# Antibody side chains at a charged surface of a NifX-family protein

A protein surface rich in charged and polar groups is hard to grip, because each group that a binder covers gives up water and needs a suitable partner in return. The site studied here, on a predicted Fe-Mo cluster-binding protein of the NifX family from Eubacteriales, posed this problem. It mixed acidic and basic residues with exposed backbone and a small nonpolar patch. All structures were modelled, and each stated effect on binding came from a computed assessment of the interface rather than from an experiment.

Target sequence, possibly a single domain: MDKTLVAVASSDGIVVNNHFGKASKFYIYSIDDDDVSFKEIRNLTPVCEAGNHDEEKLESNLKALSDCEYLLVSKIGFGAQSKAEAFGIEAFEIPGIIEDSIEQMIKYIKIKELFK

Starting antibody Fv: VH: QVQLTESGPGLVAPSQSLSITCTVSGFSLSKKEVHWVRQPPGKGLEWLVVITVKGLAYYNSALKSRLSISKDNSKSQVFLKMNSLQTDDTAMYYCARQNNFDYWGQGTTLTVSS VL: DIELTQSPATLSVTPGDSVSLSCRASQSINSLLHWYQQKSHESPRLLIKYASTLESGIPSRFSGSGSGTDFTLSINSVETEDFGMYFCQQGISWPETFGGGTKLEIK

Heavy- and light-chain residues carry the prefixes H: and L:, and unprefixed residues belong to the target. Numbering is sequential along each chain. Each step made one substitution in the working design, the best so far, and was judged against it.

## Loops facing Lys63, Thr45 and Phe87

Step 1 introduced H:Tyr58→His in CDR-H2, where the tyrosine grazed Glu59 and Lys83. The substitution was predicted to be tolerated, with no gain, and was not kept. Histidine held no lasting contact with the target, suggesting that the tyrosine's light contacts were dispensable.

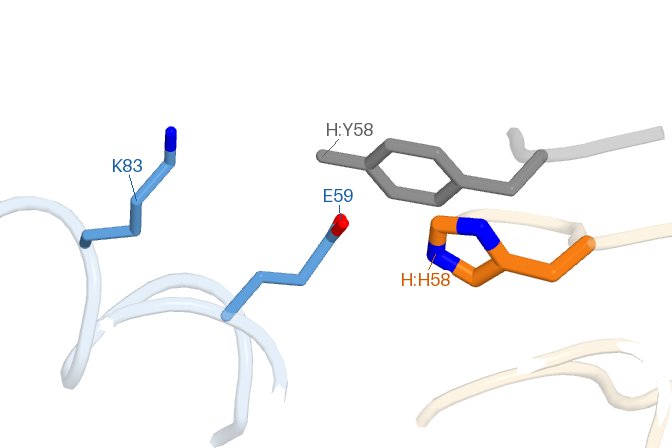
H:Tyr58→His near Glu59 and Lys83, with the old side chain in gray, the new one in orange and target residues in blue. In every panel, a dashed line is a polar contact in that particular model; the text goes by what most predictions agree on, which may be fewer bonds.

In CDR-H3, H:Asn99 lay against Lys63 and hydrogen-bonded to its backbone. Step 2, H:Asn99→Arg, was predicted to diminish binding. The variant could not be placed reliably, but a long, positive side chain plausibly fitted poorly beside a lysine, where a compact, neutral amide had served.

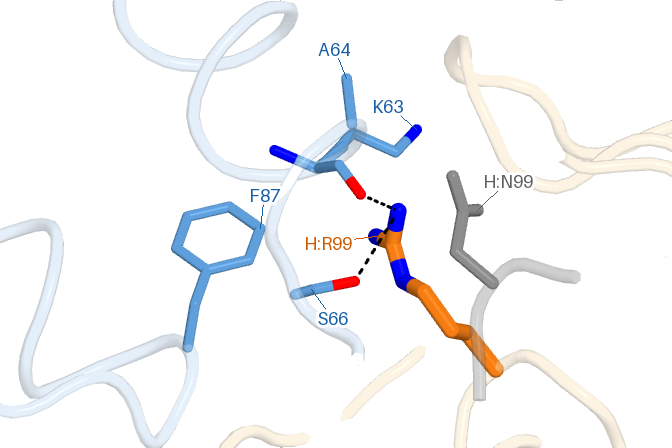
H:Asn99→Arg with Lys63, Ala64, Ser66 and Phe87.

Step 3 tested L:Asn30→Leu in CDR-L1, at a residue in faint contact with Thr45. This was predicted to be damaging, and the modelled arrangement was too uncertain to assign contacts. Leucine resembles asparagine in size but cannot hydrogen-bond through its side chain, so the position may have needed polarity.

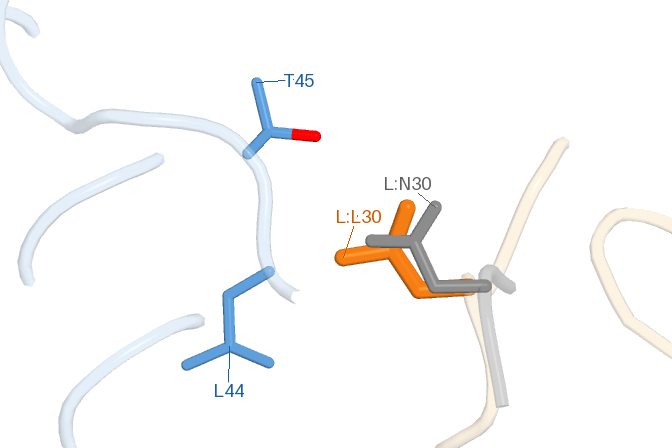
L:Asn30→Leu beside Leu44 and Thr45.

H:Val53, in CDR-H2, rested against Phe87 and Gly88 until step 4 made the substitution H:Val53→Gly. Binding was predicted to diminish, and no dependable pose emerged. Glycine presumably removed nonpolar cover from this helix end and may also have loosened the antibody loop.

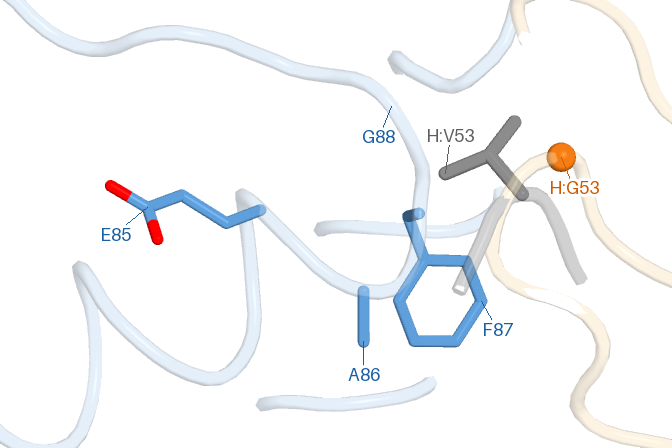
H:Val53→Gly opposite Glu85, Ala86, Phe87 and Gly88.

Step 5 returned to the tyrosine that skimmed Glu59 and Lys83, with H:Tyr58→Ile. The change was predicted to be damaging. Isoleucine made no persistent target contact, and elsewhere L:Thr53 lost its packing against Glu40. Since histidine had been tolerated, a flat ring with a polar group may have suited this position better than a branched hydrocarbon.

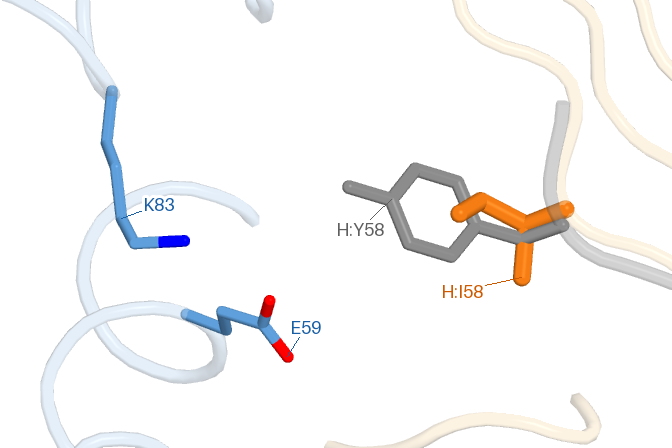
H:Tyr58→Ile with Glu59 and Lys83.

## The light chain along the Ser60–Ala64 helix

Step 6, L:Leu32→Val, shortened a CDR-L1 side chain that sat against Ala64. It was predicted to boost binding, and the variant became the working design. Valine only brushed Leu44 and Ala64, while H:Gln98 lost its hydrogen bond to the Ser66 backbone, so the contacts did not explain the gain. A smaller side chain may have let the helix settle more comfortably.

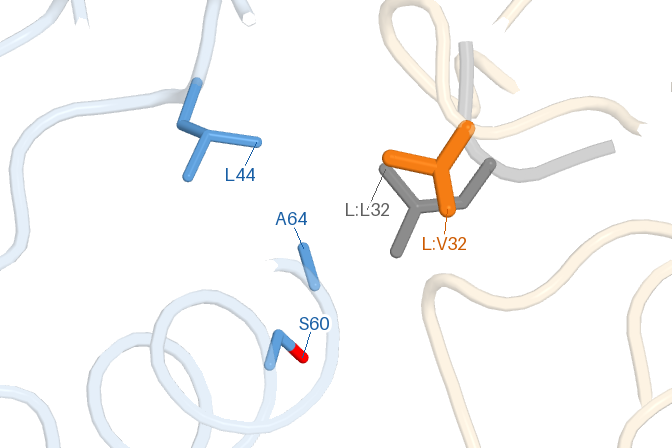
L:Leu32→Val among Leu44, Ser60 and Ala64.

In step 7, L:Ile92→Leu altered a CDR-L3 residue whose backbone hydrogen-bonded to Ser60. The exchange was predicted to be neutral, and isoleucine stayed. Leucine preserved the bond and added some packing against Ser60. A main-chain interaction was probably indifferent to which isomer supplied it.

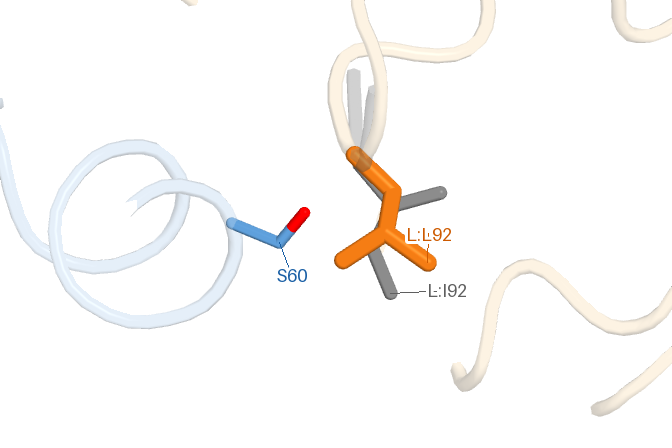
L:Ile92→Leu next to Ser60.

## Contacts around Asp2 and Lys63

H:Gly26, in CDR-H1, was marginally in touch with Asp2 near the target's amino terminus. Step 8 tried H:Gly26→Asn, which was predicted to be tolerated without benefit and was set aside. Asparagine remained just as peripheral, apparently too distant to use its amide.

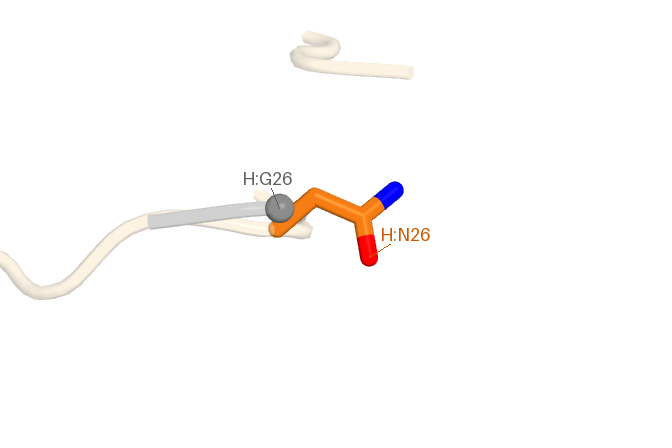
H:Gly26→Asn, with no target residue close enough to be drawn.

The neighbouring H:Phe27 also grazed Asp2, and step 9 applied H:Phe27→Thr. Predicted binding was essentially unchanged, so phenylalanine was retained. Threonine kept the same faint contact, implying that the ring offered the target little. Its possible role in supporting the antibody fold was a separate question.

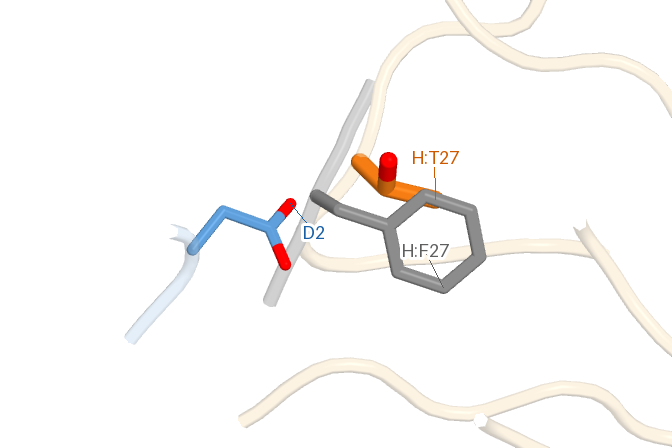
H:Phe27→Thr near Asp2.

Step 10 made L:Gly91→Asp in CDR-L3, where the glycine backbone hydrogen-bonded to Lys63. The effect on binding was predicted to be negligible, and the working design stood. Aspartate kept that bond and formed a salt bridge with Lys63, while L:Val32 closed on Ala64 and L:Trp94 on Glu59. However, H:Asn99 lost a hydrogen bond to Lys63. The new charge may merely have traded one partner of the lysine for another.

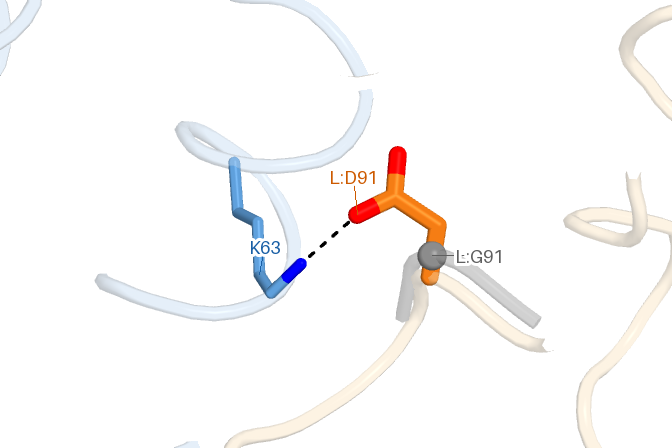
L:Gly91→Asp with Lys63.

Step 11, H:Gly26→Arg, revisited the glycine at the fringe of Asp2. It was predicted to be tolerated but no better, and was not adopted. Despite its reach and opposite charge, arginine formed no salt bridge and stayed in glancing contact. Like asparagine, it probably faced mostly solvent.

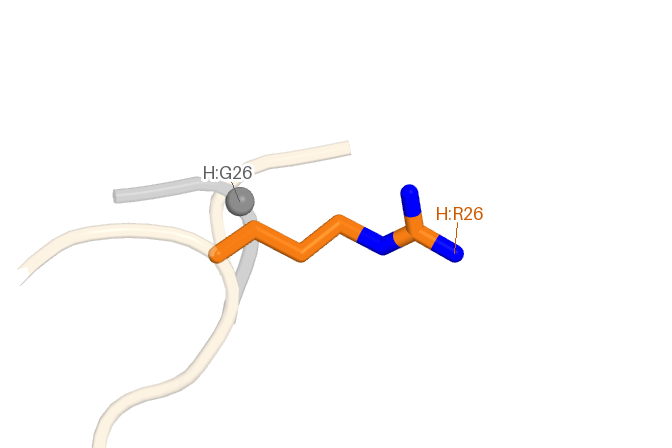
H:Gly26→Arg, shown without target residues because none lies near enough.

## CDR-H3 and CDR-L3 at Asp67 and Lys63

H:Asn100, in CDR-H3, only just reached Asp67. Its replacement in step 12, H:Asn100→His, was predicted to be advantageous and joined L:Val32 in the working design. Histidine lay firmly against Asp67. Its ring likely offered a broader surface that was still polar enough for a carboxylate neighbour, although no hydrogen bond or salt bridge appeared.

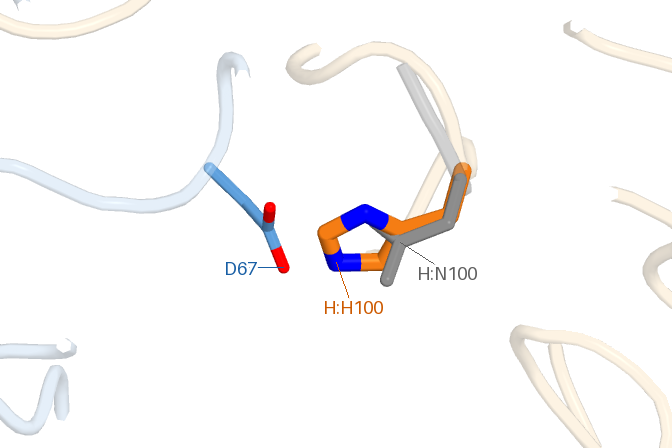
H:Asn100→His beside Asp67.

Step 13 examined L:Ser93→Glu at a CDR-L3 residue that brushed Lys63. The substitution was predicted to leave binding much as it was, and serine remained. Glutamate came no closer to pairing with the lysine, which probably left its charge of little use. Elsewhere, H:Val53 eased away from Gly88 and H:Tyr58 from Phe87.

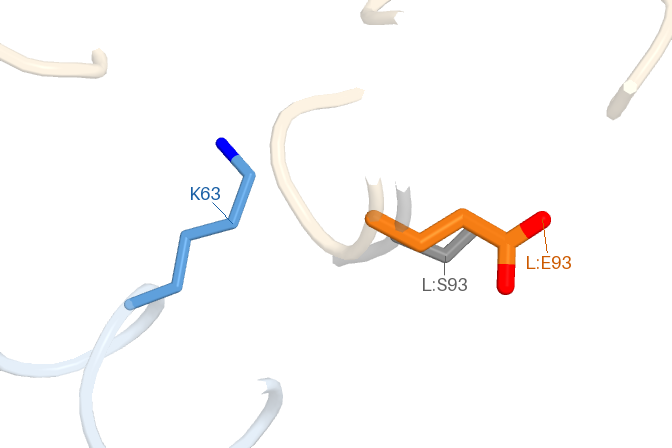
L:Ser93→Glu near Lys63.

With L:Gly91→Ala, step 14 added a methyl group to the residue whose backbone bonded to Lys63. This was predicted to be tolerated, with no advantage to carry forward. The bond survived, although H:Val53 lost its packing with Gly88. Glycine, aspartate and alanine performed alike, suggesting that the main chain did the useful work.

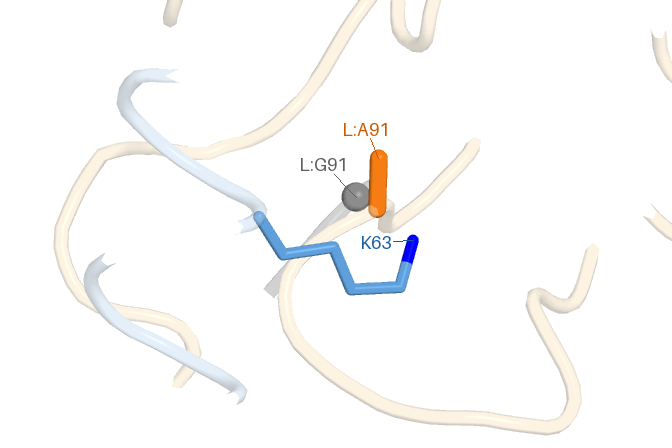
L:Gly91→Ala with Lys63.

## The flanks at Ser66, Ala86 and Thr45

Step 15 reversed a charge in CDR-H1 through H:Glu33→Lys, where the glutamate had lightly touched Ser66. The reversal was predicted to diminish binding. Lysine hydrogen-bonded to both the backbone and side chain of Ser66, H:Asn99 also bonded to that serine, and L:Ile92 settled against Ser60. Yet CDR-H2 lost the hydrogen bonds from H:Thr52 to the Ala86 backbone and from H:Tyr58 to Glu59, along with H:Val53 packing at Gly88. These losses may have outweighed the local gains.

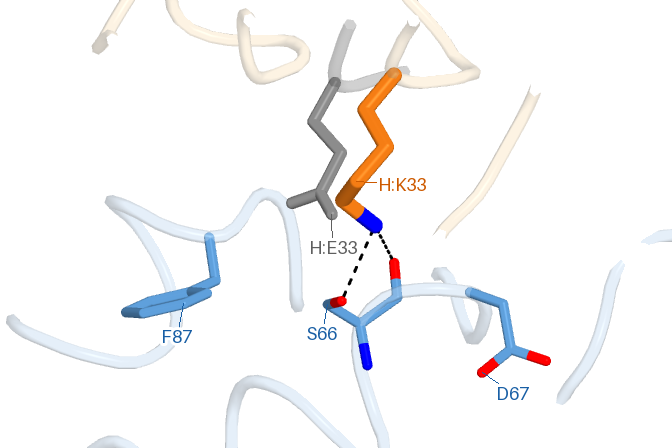
H:Glu33→Lys with Ser66, Asp67 and Phe87.

In step 16, H:Glu33→Ile put a hydrocarbon in place of the same glutamate at the edge of Ser66. It was predicted to be severely damaging. Isoleucine merely skimmed Ala86. H:Val53 gained packing and a backbone-to-backbone hydrogen bond with Ala86, but H:Thr52 again lost its bond there. H:Tyr58 parted from Phe87, H:Gln98 parted from Asp67, and H:Lys31 approached the like-charged Lys116. Both replacements thus suggested that glutamate helped to position the surrounding loops despite its slight direct contact.

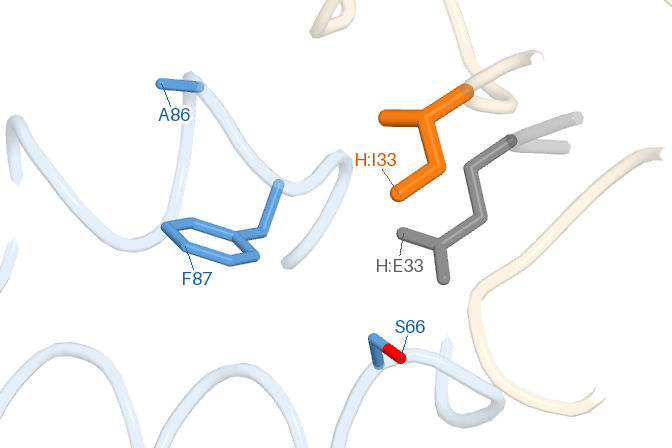
H:Glu33→Ile with Ser66, Ala86 and Phe87.

Step 17, H:Leu56→Val, trimmed a CDR-H2 side chain that leaned on Ala86. The shortening was predicted to be neutral, and leucine was kept. Valine had no sustained target contact, while L:Ile92 gained packing against Ser60. The leucine contact was therefore probably minor or easily offset.

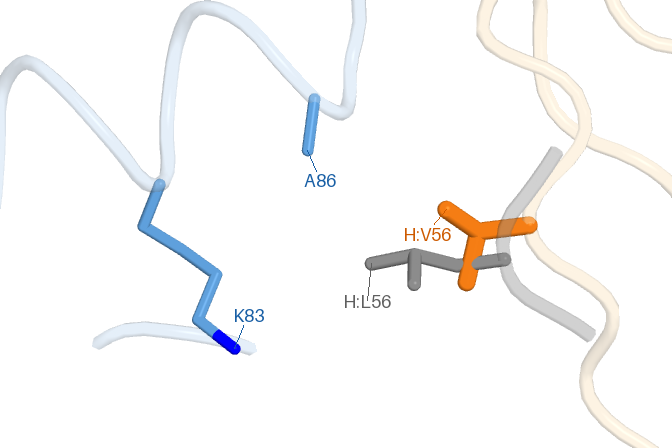
H:Leu56→Val near Lys83 and Ala86.

L:Asn30 now hovered at the margin of Asn43, Leu44 and Thr45, and step 18 introduced L:Asn30→Asp. The substitution was predicted to boost binding and was carried forward. Aspartate nestled against Leu44 and Thr45, hydrogen-bonded to the Thr45 backbone and side chain, and formed a salt bridge with Lys57. L:Ser31 gained a bond to the Asn43 backbone, and L:Val32 and L:Ile92 closed on Ala64 and Ser60, although H:Val53 left Gly88. The carboxylate likely anchored CDR-L1 through polar interactions that leucine could not have made.

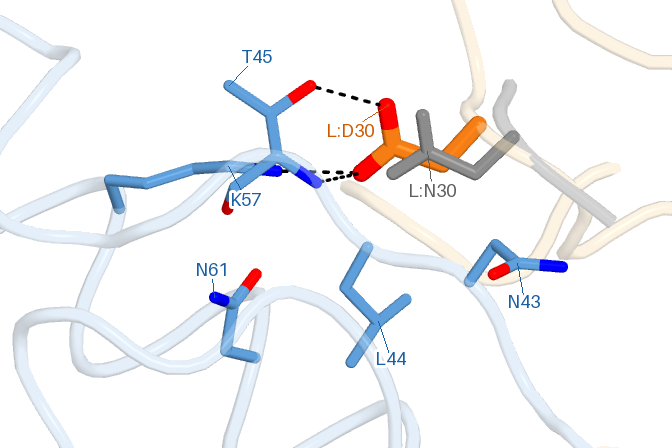
L:Asn30→Asp among Asn43, Leu44, Thr45, Lys57 and Asn61.

## The assembled interface

The best design overall carried H:Asn100→His/L:Asn30→Asp/L:Leu32→Val. It was predicted to bind far better than the starting antibody, and its interface was modelled with confidence.

Final antibody Fv: VH: QVQLTESGPGLVAPSQSLSITCTVSGFSLSKKEVHWVRQPPGKGLEWLVVITVKGLAYYNSALKSRLSISKDNSKSQVFLKMNSLQTDDTAMYYCARQNHFDYWGQGTTLTVSS VL: DIELTQSPATLSVTPGDSVSLSCRASQSIDSVLHWYQQKSHESPRLLIKYASTLESGIPSRFSGSGSGTDFTLSINSVETEDFGMYFCQQGISWPETFGGGTKLEIK

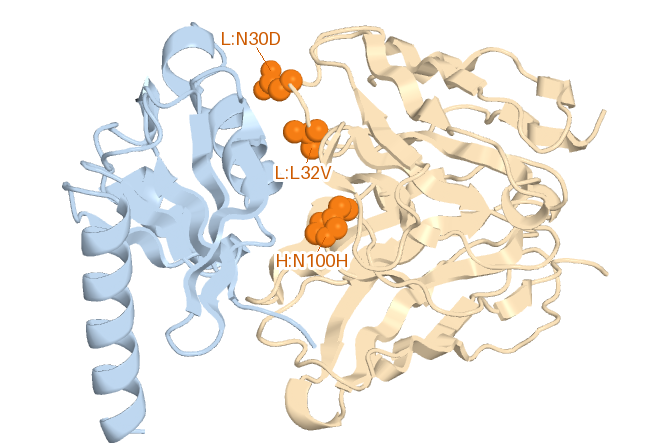
The whole final complex, with the target in pale blue, the binder in pale orange and side chains that differ from the start as orange spheres.

The predictions favored an interface centred on Lys63, which was held by the compact amide of H:Asn99, the carboxylate of L:Glu96, the ring of L:Trp94 and the backbone of L:Gly91. Around it they favored a short acidic side chain at L:30 for Thr45 and Lys57, a small nonpolar one at L:32 for Ala64, and a polar ring at H:100 for Asp67. H:58 suited a ring, with tyrosine ultimately meeting Glu59 and Phe87. Further contacts, never varied, joined L:Tyr50 to Arg42, L:Thr53 to Glu40 and H:Arg97 to Asp2.

The predictions also favored retaining H:Glu33 and H:Val53, although neither was prominent among the final contacts. They disfavored lysine and especially isoleucine at H:33, glycine at H:53, isoleucine at H:58, arginine at H:99 and leucine at L:30. Extra charges near Lys63 at L:91 or L:93, or near Asp2 at H:26, brought no predicted gain. Overall, the predictions favored polar groups that reached an available partner while leaving the neighbouring loops seated.